# Designing a nanobody against a PIN domain-containing protein

The target is a PIN domain-containing protein from the TACK group.

Target sequence: MYLFDASAVVNILKRGRASALYQGAVLDLTVYEAFNAVWKELYLLRRIDIDTAHSYVKALSRVFDVLPTFTVRGVESEVLKLAGELGVAFYDGSYVYTAASRGLTLVTDDKG

Starting nanobody (both chains numbered sequentially): QVQLVESGGGLVQAGGSLRLSCAASGFTSSSNIMAWYRQAPGKEREWVAAIFGGSSSTRYADSVKGRFTISRDNAKNTVYLQMNSLKPEDTAVYYCNVLRVTESGFVPDYWGQGTQVTVSA

Computed backbone of the complex, before any changes:
Amino acid sequence: MYLFDASAVVNILKRGRASALYQGAVLDLTVYEAFNAVWKELYLLRRIDIDTAHSYVKALSRVFDVLPTFTVRGVESEVLKLAGELGVAFYDGSYVYTAASRGLTLVTDDKG
Amino acid sequence: QVQLVESGGGLVQAGGSLRLSCAASGFTSSSNIMAWYRQAPGKEREWVAAIFGGSSSTRYADSVKGRFTISRDNAKNTVYLQMNSLKPEDTAVYYCNVLRVTESGFVPDYWGQGTQVTVSA
């Protein structure tokens, strides 16, 4: 079972492989990251139009309805400690901690 | 052209059962996510259950887990929602949805017209 970050979710959708998302879960943070990526494409980078952006929002909303969503609420101190030990931001620590604590494989397309 | 037609709704007493059907045309269900949503009067539409193409894996909202079962029949291109131990709180219009994603980046959001389920006390 996998833990997807926003880049992984978006890539799987773009490849027409939405059913592959069955194998994984996301964080509540992932929801915000994914919609912010749409905002960036639309308003900051101007790579897509408003109709396309709404289509992405609808698709992501359906995906986030059906995937297990985890949170670091209740384990913030543990996440902070792990992030410090690894030398990464709290955001990255949240993914690493959740993957480790729940026995999930972290999936990302980020280089880092 | 993708079309989704829900059926099987009706009036039932609390504790009863209903089976909803969603007949799909214009695509195959093996590569998509199909889901049931419901909307009670004055409330937002909420997700109920999903079935993933290819694997036939299923997921359920906590409010229906253990009572509802989603399934599909690929030969009929039809998805079902078996609803057992119905409660008045399950009263809603039930909608079928399919999520399709293409490599062009467009994601059509296809919905049926809904079928009414009414659970009396």

All structures and binding effects here are a model's predictions, presumably reasonable but not measured.

## The binding loops and the target's helices

The first candidate carried the replacements N32I/G53A/P108V. In the starting nanobody, N32 of CDR1 and G53 of CDR2 only grazed target S19, and P108 of CDR3 had no lasting contact. The modelled interaction got stronger, and this candidate became the baseline, the design to beat.

I32 now lay against target A18, a plausible nonpolar match, while A53 made no lasting contact and V108 brushed S55. Nanobody F106 reached target T52 and V107 formed a backbone hydrogen bond with S55, although I33 left A18 and V101 left L13. No single replacement could yet be credited.

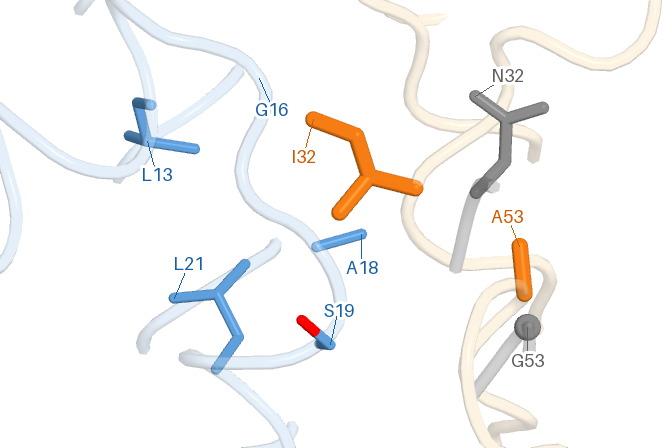
N32I and G53A near target L13, G16, A18, S19 and L21, with old side chains gray, new ones orange and target residues blue. Only one of the repeated predictions is pictured each time, with dashes for its possible hydrogen bonds; the text follows the consensus of the predictions, so the two can differ.

V101K/F106L/D109E altered CDR3, where V101 rested on target G16, F106 rested on T52, and D109 lay against K58 while forming a salt bridge with R62. The modelled interface improved, making this the new baseline.

K101 hydrogen-bonded to the backbone of target L13 and K14, and L106 covered both T52 and S55. The longer E109 kept the salt bridge and also lay along R62. These gains probably outweighed the loss of nanobody V107's backbone hydrogen bond.

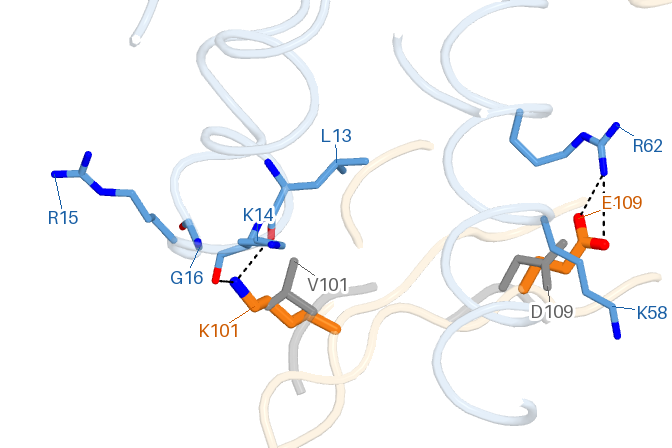
D109E and V101K with target L13, K14, R15, G16, K58 and R62.

In R59H/L99M/V107F, the replaced R59 had hydrogen-bonded to the backbone of target Y22 and touched P68, while L99 and V107 had both met A59. The combination was computed to be unfavorable and was dropped.

M99 and F107 reached more of the target's helical surface, and H59 touched Y22 and V66. However, the hydrogen bond to Y22 disappeared, as did the contacts of nanobody F52 with L21, E109 with K58 and W111 with R62. The bulkier CDR3 residues may have displaced their neighbors.

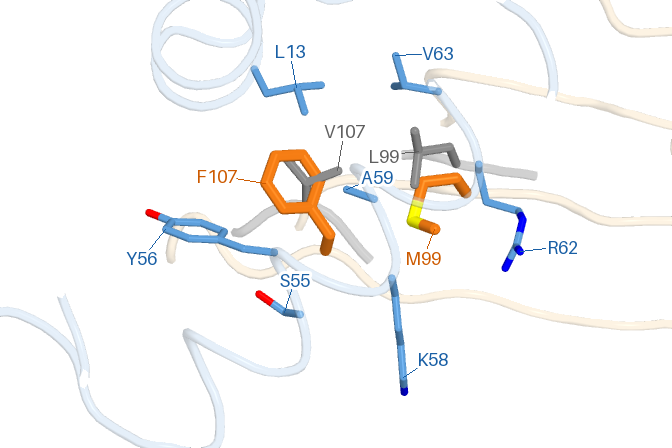
V107F and L99M with target L13, S55, Y56, K58, A59, R62 and V63.

The next candidate, S57V/K101Q/L106T, replaced a serine against target Y22, the lysine bonded to the L13 and K14 backbone, and the leucine over T52 and S55. The modelled interaction was essentially unchanged, so the baseline stayed.

V57 still met Y22, Q101 kept the bond to L13 and touched G16, and T106 merely skimmed S55. These positions seemed tolerant, though opposing effects could have cancelled.

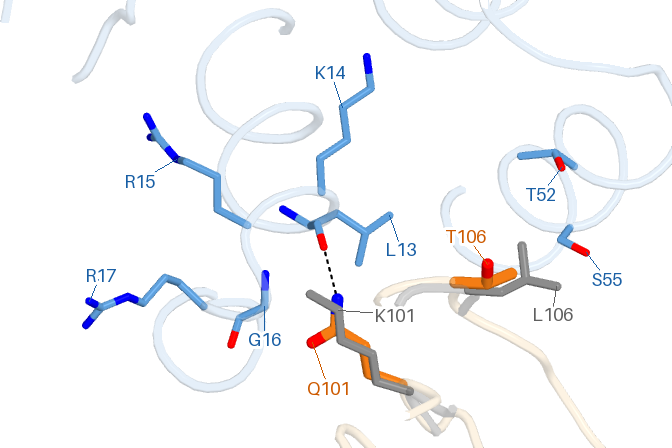
K101Q and L106T with target L13, K14, R15, G16, R17, T52 and S55.

## The surface around target A18, Y22 and R62

I33E/R59D/N97E introduced acids at I33, which lightly touched target V63 and V66, at R59, the partner of Y22 and P68, and at N97, which grazed R62. The modelled interface deteriorated sharply, and the candidate was rejected.

No reliable binding arrangement emerged. Aspartate cannot donate arginine's hydrogen bond, and a charge beside the target's valines could also have been costly.

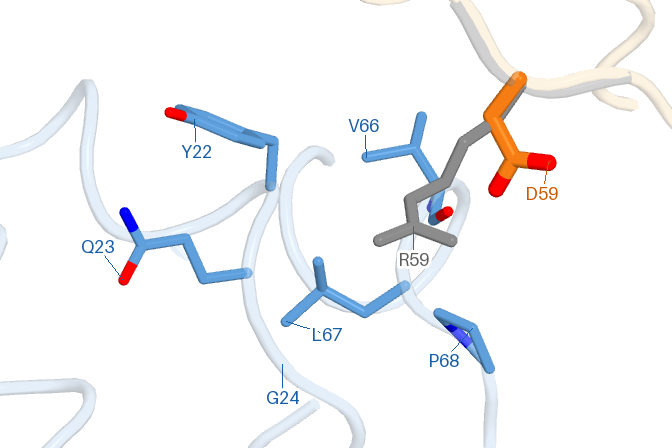
R59D laid onto the baseline's pose, with target Y22, Q23, G24, V66, L67 and P68.

Before I32M/F52L/L106N, nanobody I32 touched target A18, F52 lay across L21, Y22 and V66, and L106 covered T52 and S55. These replacements made the modelled interaction much weaker and were not kept.

M32 spread to L13 and G16, but L52 met only S19 and Y22, and N106 scarcely reached T52. Poorer nonpolar coverage at 52 and 106 was a likely cause.

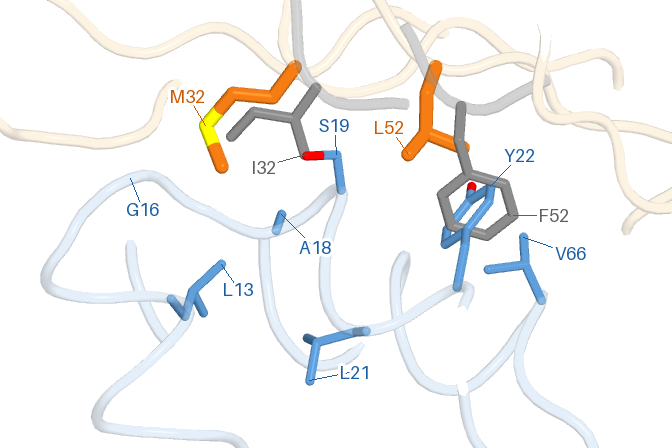
F52L and I32M with target L13, G16, A18, S19, L21, Y22 and V66.

N97D alone changed the amide at the edge of target R62 into an acid. It was computed to be strongly unfavorable and was discarded.

D97 touched R62 just as faintly, so the contacts did not explain the result. Possibly the charge was partly buried without gaining a salt bridge in return.

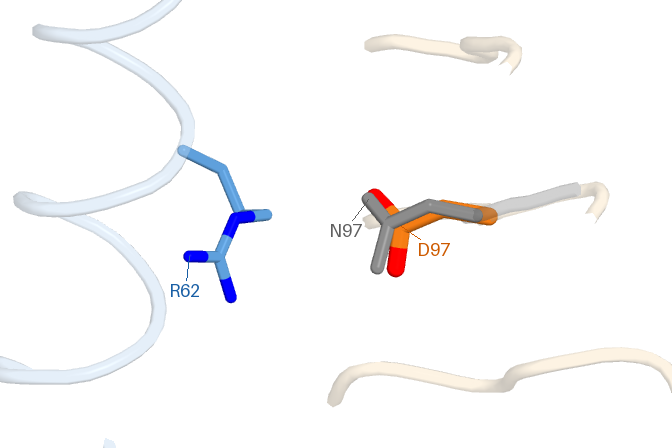
N97D beside target R62.

L99P replaced the CDR3 leucine resting on target A59. The modelled interaction became far weaker, leaving the baseline in place.

The model could not place this candidate with confidence. Proline restricts the backbone and lacks an amide hydrogen, so it may have distorted the base of the loop.

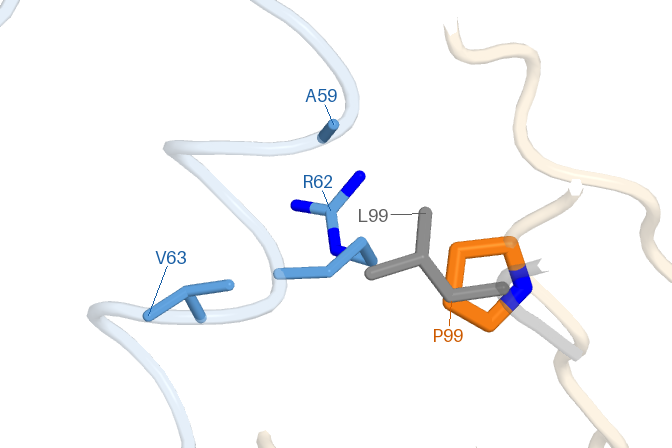
L99P laid onto the baseline's pose, with target A59, R62 and V63.

I32N restored the original asparagine in place of the isoleucine against target A18. The modelled interface deteriorated, and I32 was retained.

N32 again only grazed S19. Nanobody I33 took over A18, and F52 and L106 picked up S19 and Y56, but this did not compensate. The reversal isolated a benefit of I32, probably its nonpolar fit against A18.

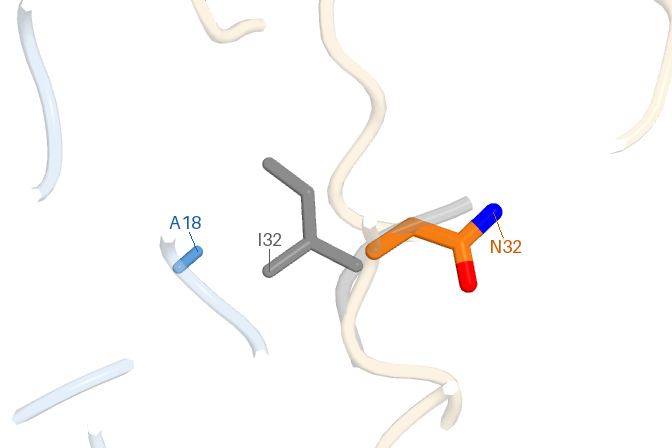
I32N beside target A18.

## CDR2 and the base of CDR3

F52Y/S57G/E109Y changed the ring over target L21, Y22 and V66, the serine beside Y22, and the glutamate paired with R62. Together the replacements were computed to be highly unfavorable, and none was adopted.

The complex was too uncertain to assign contacts. Tyrosine at 109 could not supply the salt bridge, and a hydroxyl at 52 may have suited the nonpolar patch poorly.

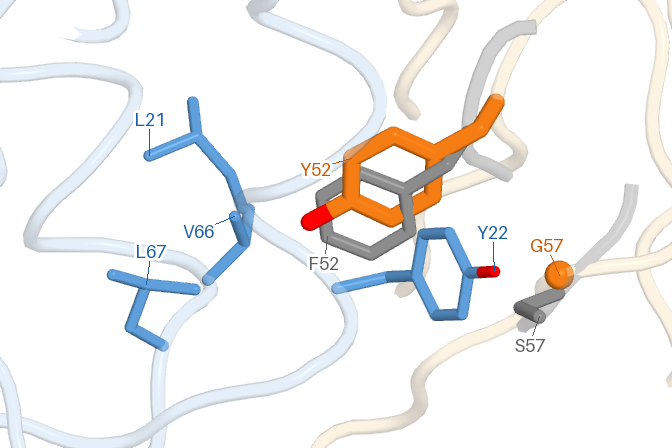
F52Y and S57G laid onto the baseline's pose, with target L21, Y22, V66 and L67.

I33L/L99P/E109R involved I33 at the fringe of target V63 and V66, L99 on A59, and E109 against K58 and R62. The modelled interaction weakened greatly, and the baseline stood.

No dependable structure resulted. L99P had already been enough for such a loss, so the others could not be judged, although R109 would be expected to repel K58 and R62.

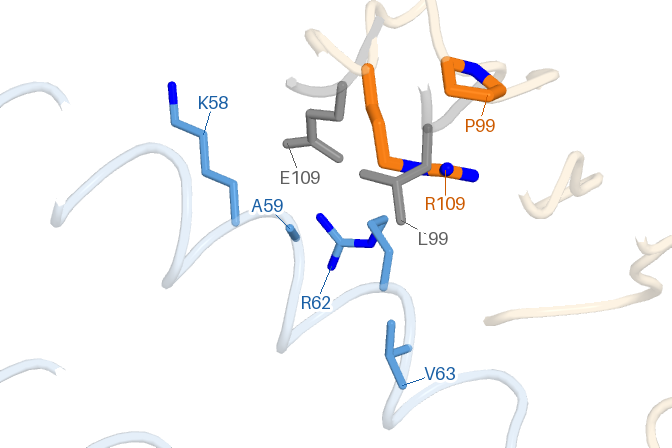
E109R and L99P laid onto the baseline's pose, with target K58, A59, R62 and V63.

L99I exchanged the leucine on target A59 for its isomer. The modelled interaction grew stronger, and the candidate became the baseline.

I99 touched R62 as well as A59. Nanobody I32 gained target G16, F52 gained L67 and R59 settled against Y22, while V107 lost A59. Branching nearer the backbone may have seated the whole nanobody more snugly.

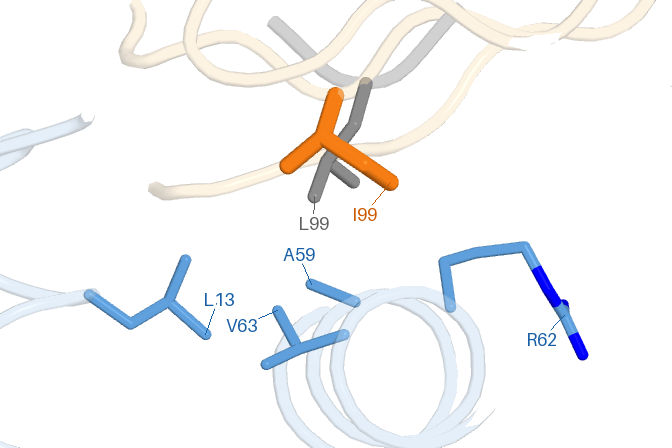
L99I with target L13, A59, R62 and V63.

In T58V/V108P/E109L, the outgoing T58 and V108 had only brushed target Y22 and S55, respectively, whereas E109 had formed the salt bridge with R62. The modelled interface deteriorated severely, so the candidate was set aside.

Its placement was unreliable. Losing the charge pair was a plausible cause, though the other replacements may have contributed.

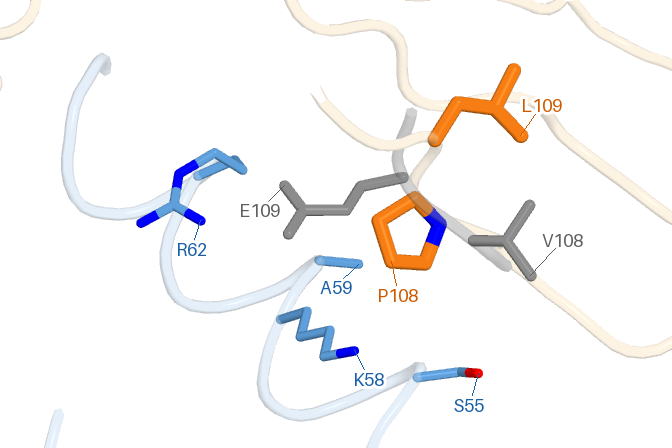
E109L and V108P laid onto the baseline's pose, with target S55, K58, A59 and R62.

## The nonpolar patch and its borders

I32W/F52W/N97Y enlarged three nanobody residues: I32 on target G16 and A18, F52 amid A18, L21, Y22, V66 and L67, and N97, now against R62. This was computed to be very unfavorable and was not carried forward.

The model found no convincing way to dock it, perhaps because the larger rings crowded surfaces that already fitted closely.

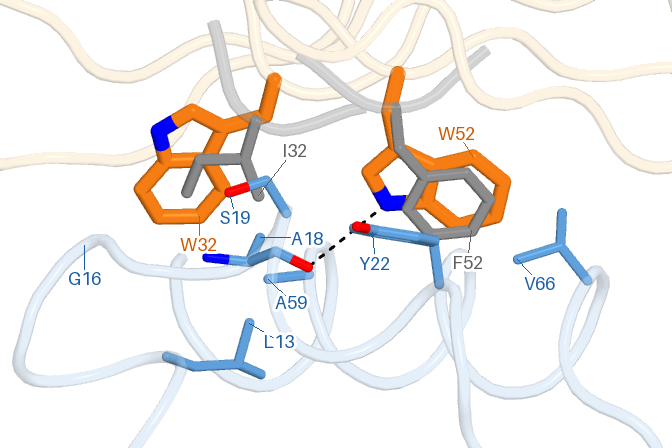
F52W and I32W with target L13, G16, A18, S19, Y22, A59 and V66.

For A53Q/K101Y/V107L, the old A53 skimmed target A18 and S19, K101 bonded to the K14 backbone, and V107 met L13 and Y56. The modelled interaction got weaker, and the baseline was kept.

Q53 scarcely touched S19, Y101 hydrogen-bonded to the backbone of L13 and G16, and L107 added A59 and a backbone bond to S55. Meanwhile nanobody I32 lost G16 and F52 lost L67. As with the earlier candidate containing V107F, a broader CDR3 footprint may have come at the expense of the fit elsewhere.

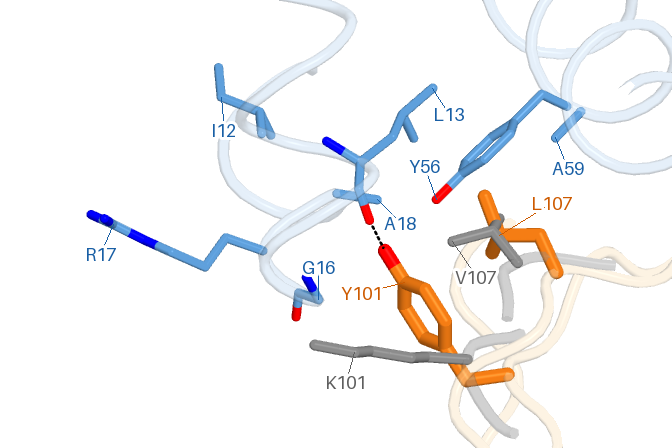
V107L and K101Y with target I12, L13, G16, R17, A18, Y56 and A59.

F52N/R59D/L106I replaced the ring on the target's nonpolar patch, the arginine bonded to Y22, and the leucine on T52 and S55. A much weaker modelled interaction ruled the candidate out.

No trustworthy complex was obtained. Short polar residues at 52 and 59 probably could not reproduce either the ring's coverage or the arginine's reach.

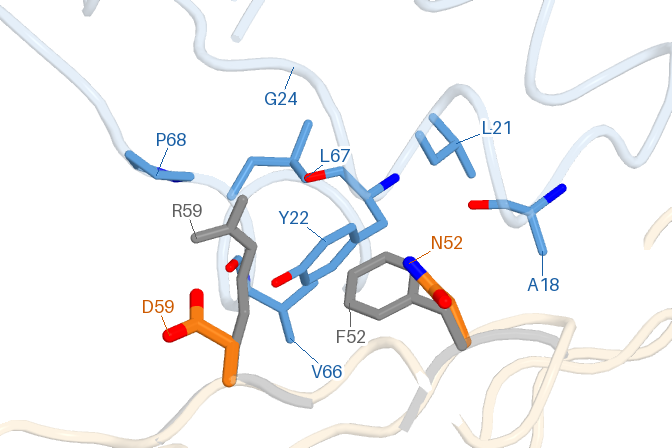
F52N and R59D laid onto the baseline's pose, with target A18, L21, Y22, G24, V66, L67 and P68.

A53G removed a methyl group at the margin of target A18 and S19. The replacement was computed to be about neutral, and A53 stayed.

G53 made the same faint contacts, while nanobody I32 gained L13 and I33 gained L21 and V63. The methyl group apparently contributed little.

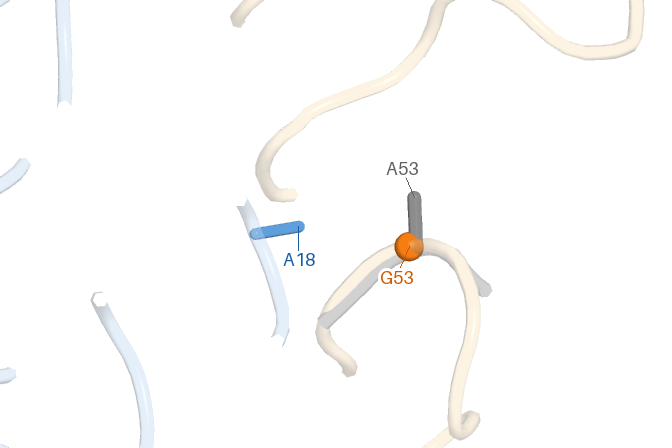
A53G beside target A18.

I32R/F52L/N97D changed the isoleucine on target G16 and A18, the ring spanning the L21 and V66 patch, and the asparagine against R62. The modelled interface deteriorated drastically, and the baseline remained.

The binding geometry was left unresolved. N97D alone had caused a large loss, so the roles of R32 and L52 were uncertain.

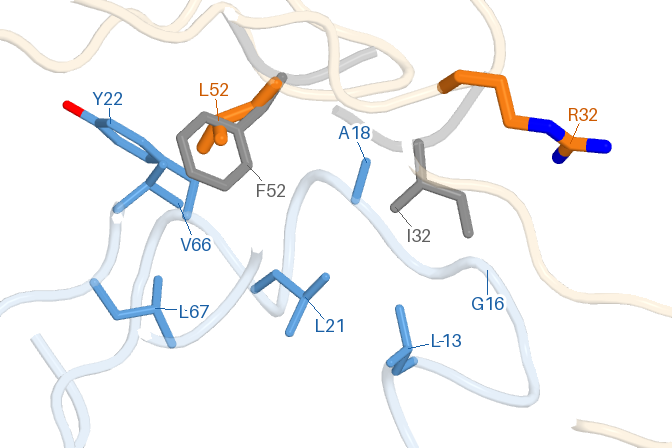
F52L and I32R laid onto the baseline's pose, with target L13, G16, A18, L21, Y22, V66 and L67.

R59E reversed the charge of the residue that lay against target Y22 and P68 and hydrogen-bonded to the Y22 backbone. The modelled interaction was far weaker, and R59 was kept.

This single replacement left no credible docked structure. Glutamate cannot donate a hydrogen bond to a backbone carbonyl, a likely reason that also fitted the candidates containing D59.

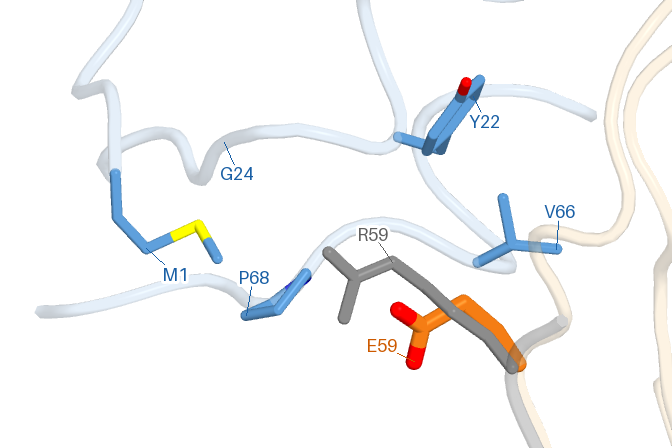
R59E with target M1, Y22, G24, V66 and P68.

## The complete interface

The best design was the L99I candidate, carrying N32I/G53A/L99I/V101K/F106L/P108V/D109E. Its modelled interaction was far stronger than the starting nanobody's, and its interface was predicted with confidence.

Final sequence: QVQLVESGGGLVQAGGSLRLSCAASGFTSSSIIMAWYRQAPGKEREWVAAIFAGSSSTRYADSVKGRFTISRDNAKNTVYLQMNSLKPEDTAVYYCNVIRKTESGLVVEYWGQGTQVTVSA

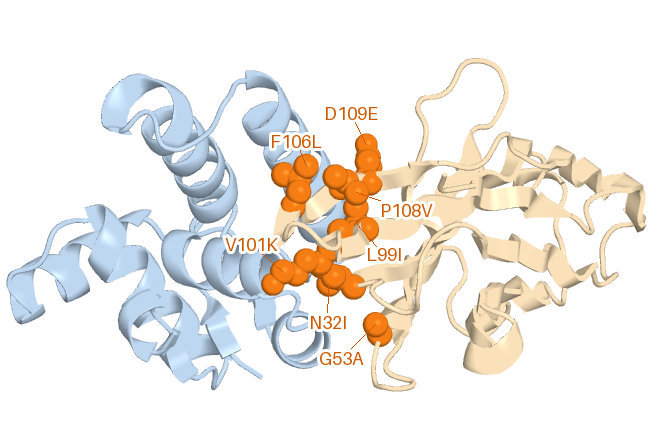
The final complex, with the target pale blue, the nanobody pale orange and side chains that differ from the start as orange spheres.

The predictions favored close-fitting nonpolar residues: isoleucine at nanobody position 32 against target G16 and A18, and at 99 against A59 and R62. They also favored the long, hydrogen-bond-donating R59 at target Y22, and neutral N97 over aspartate. Single replacements supported each of these preferences.

Evidence from combined replacements pointed to keeping F52 on the patch around target L21, Y22 and V66, and an acid at 109 to pair with R62. Nanobody Y37, W47, A50 and W111 covered target R62, D65 and V66, but were never varied. Position 53 accepted glycine or alanine, and 57, 101 and 106 appeared to allow some variation.

The predictions argued against acids at 59, aspartate at 97 and proline at 99. Less directly, they discouraged bulkier residues at 107, any of the tested departures from F52, and loss of the negative charge at 109.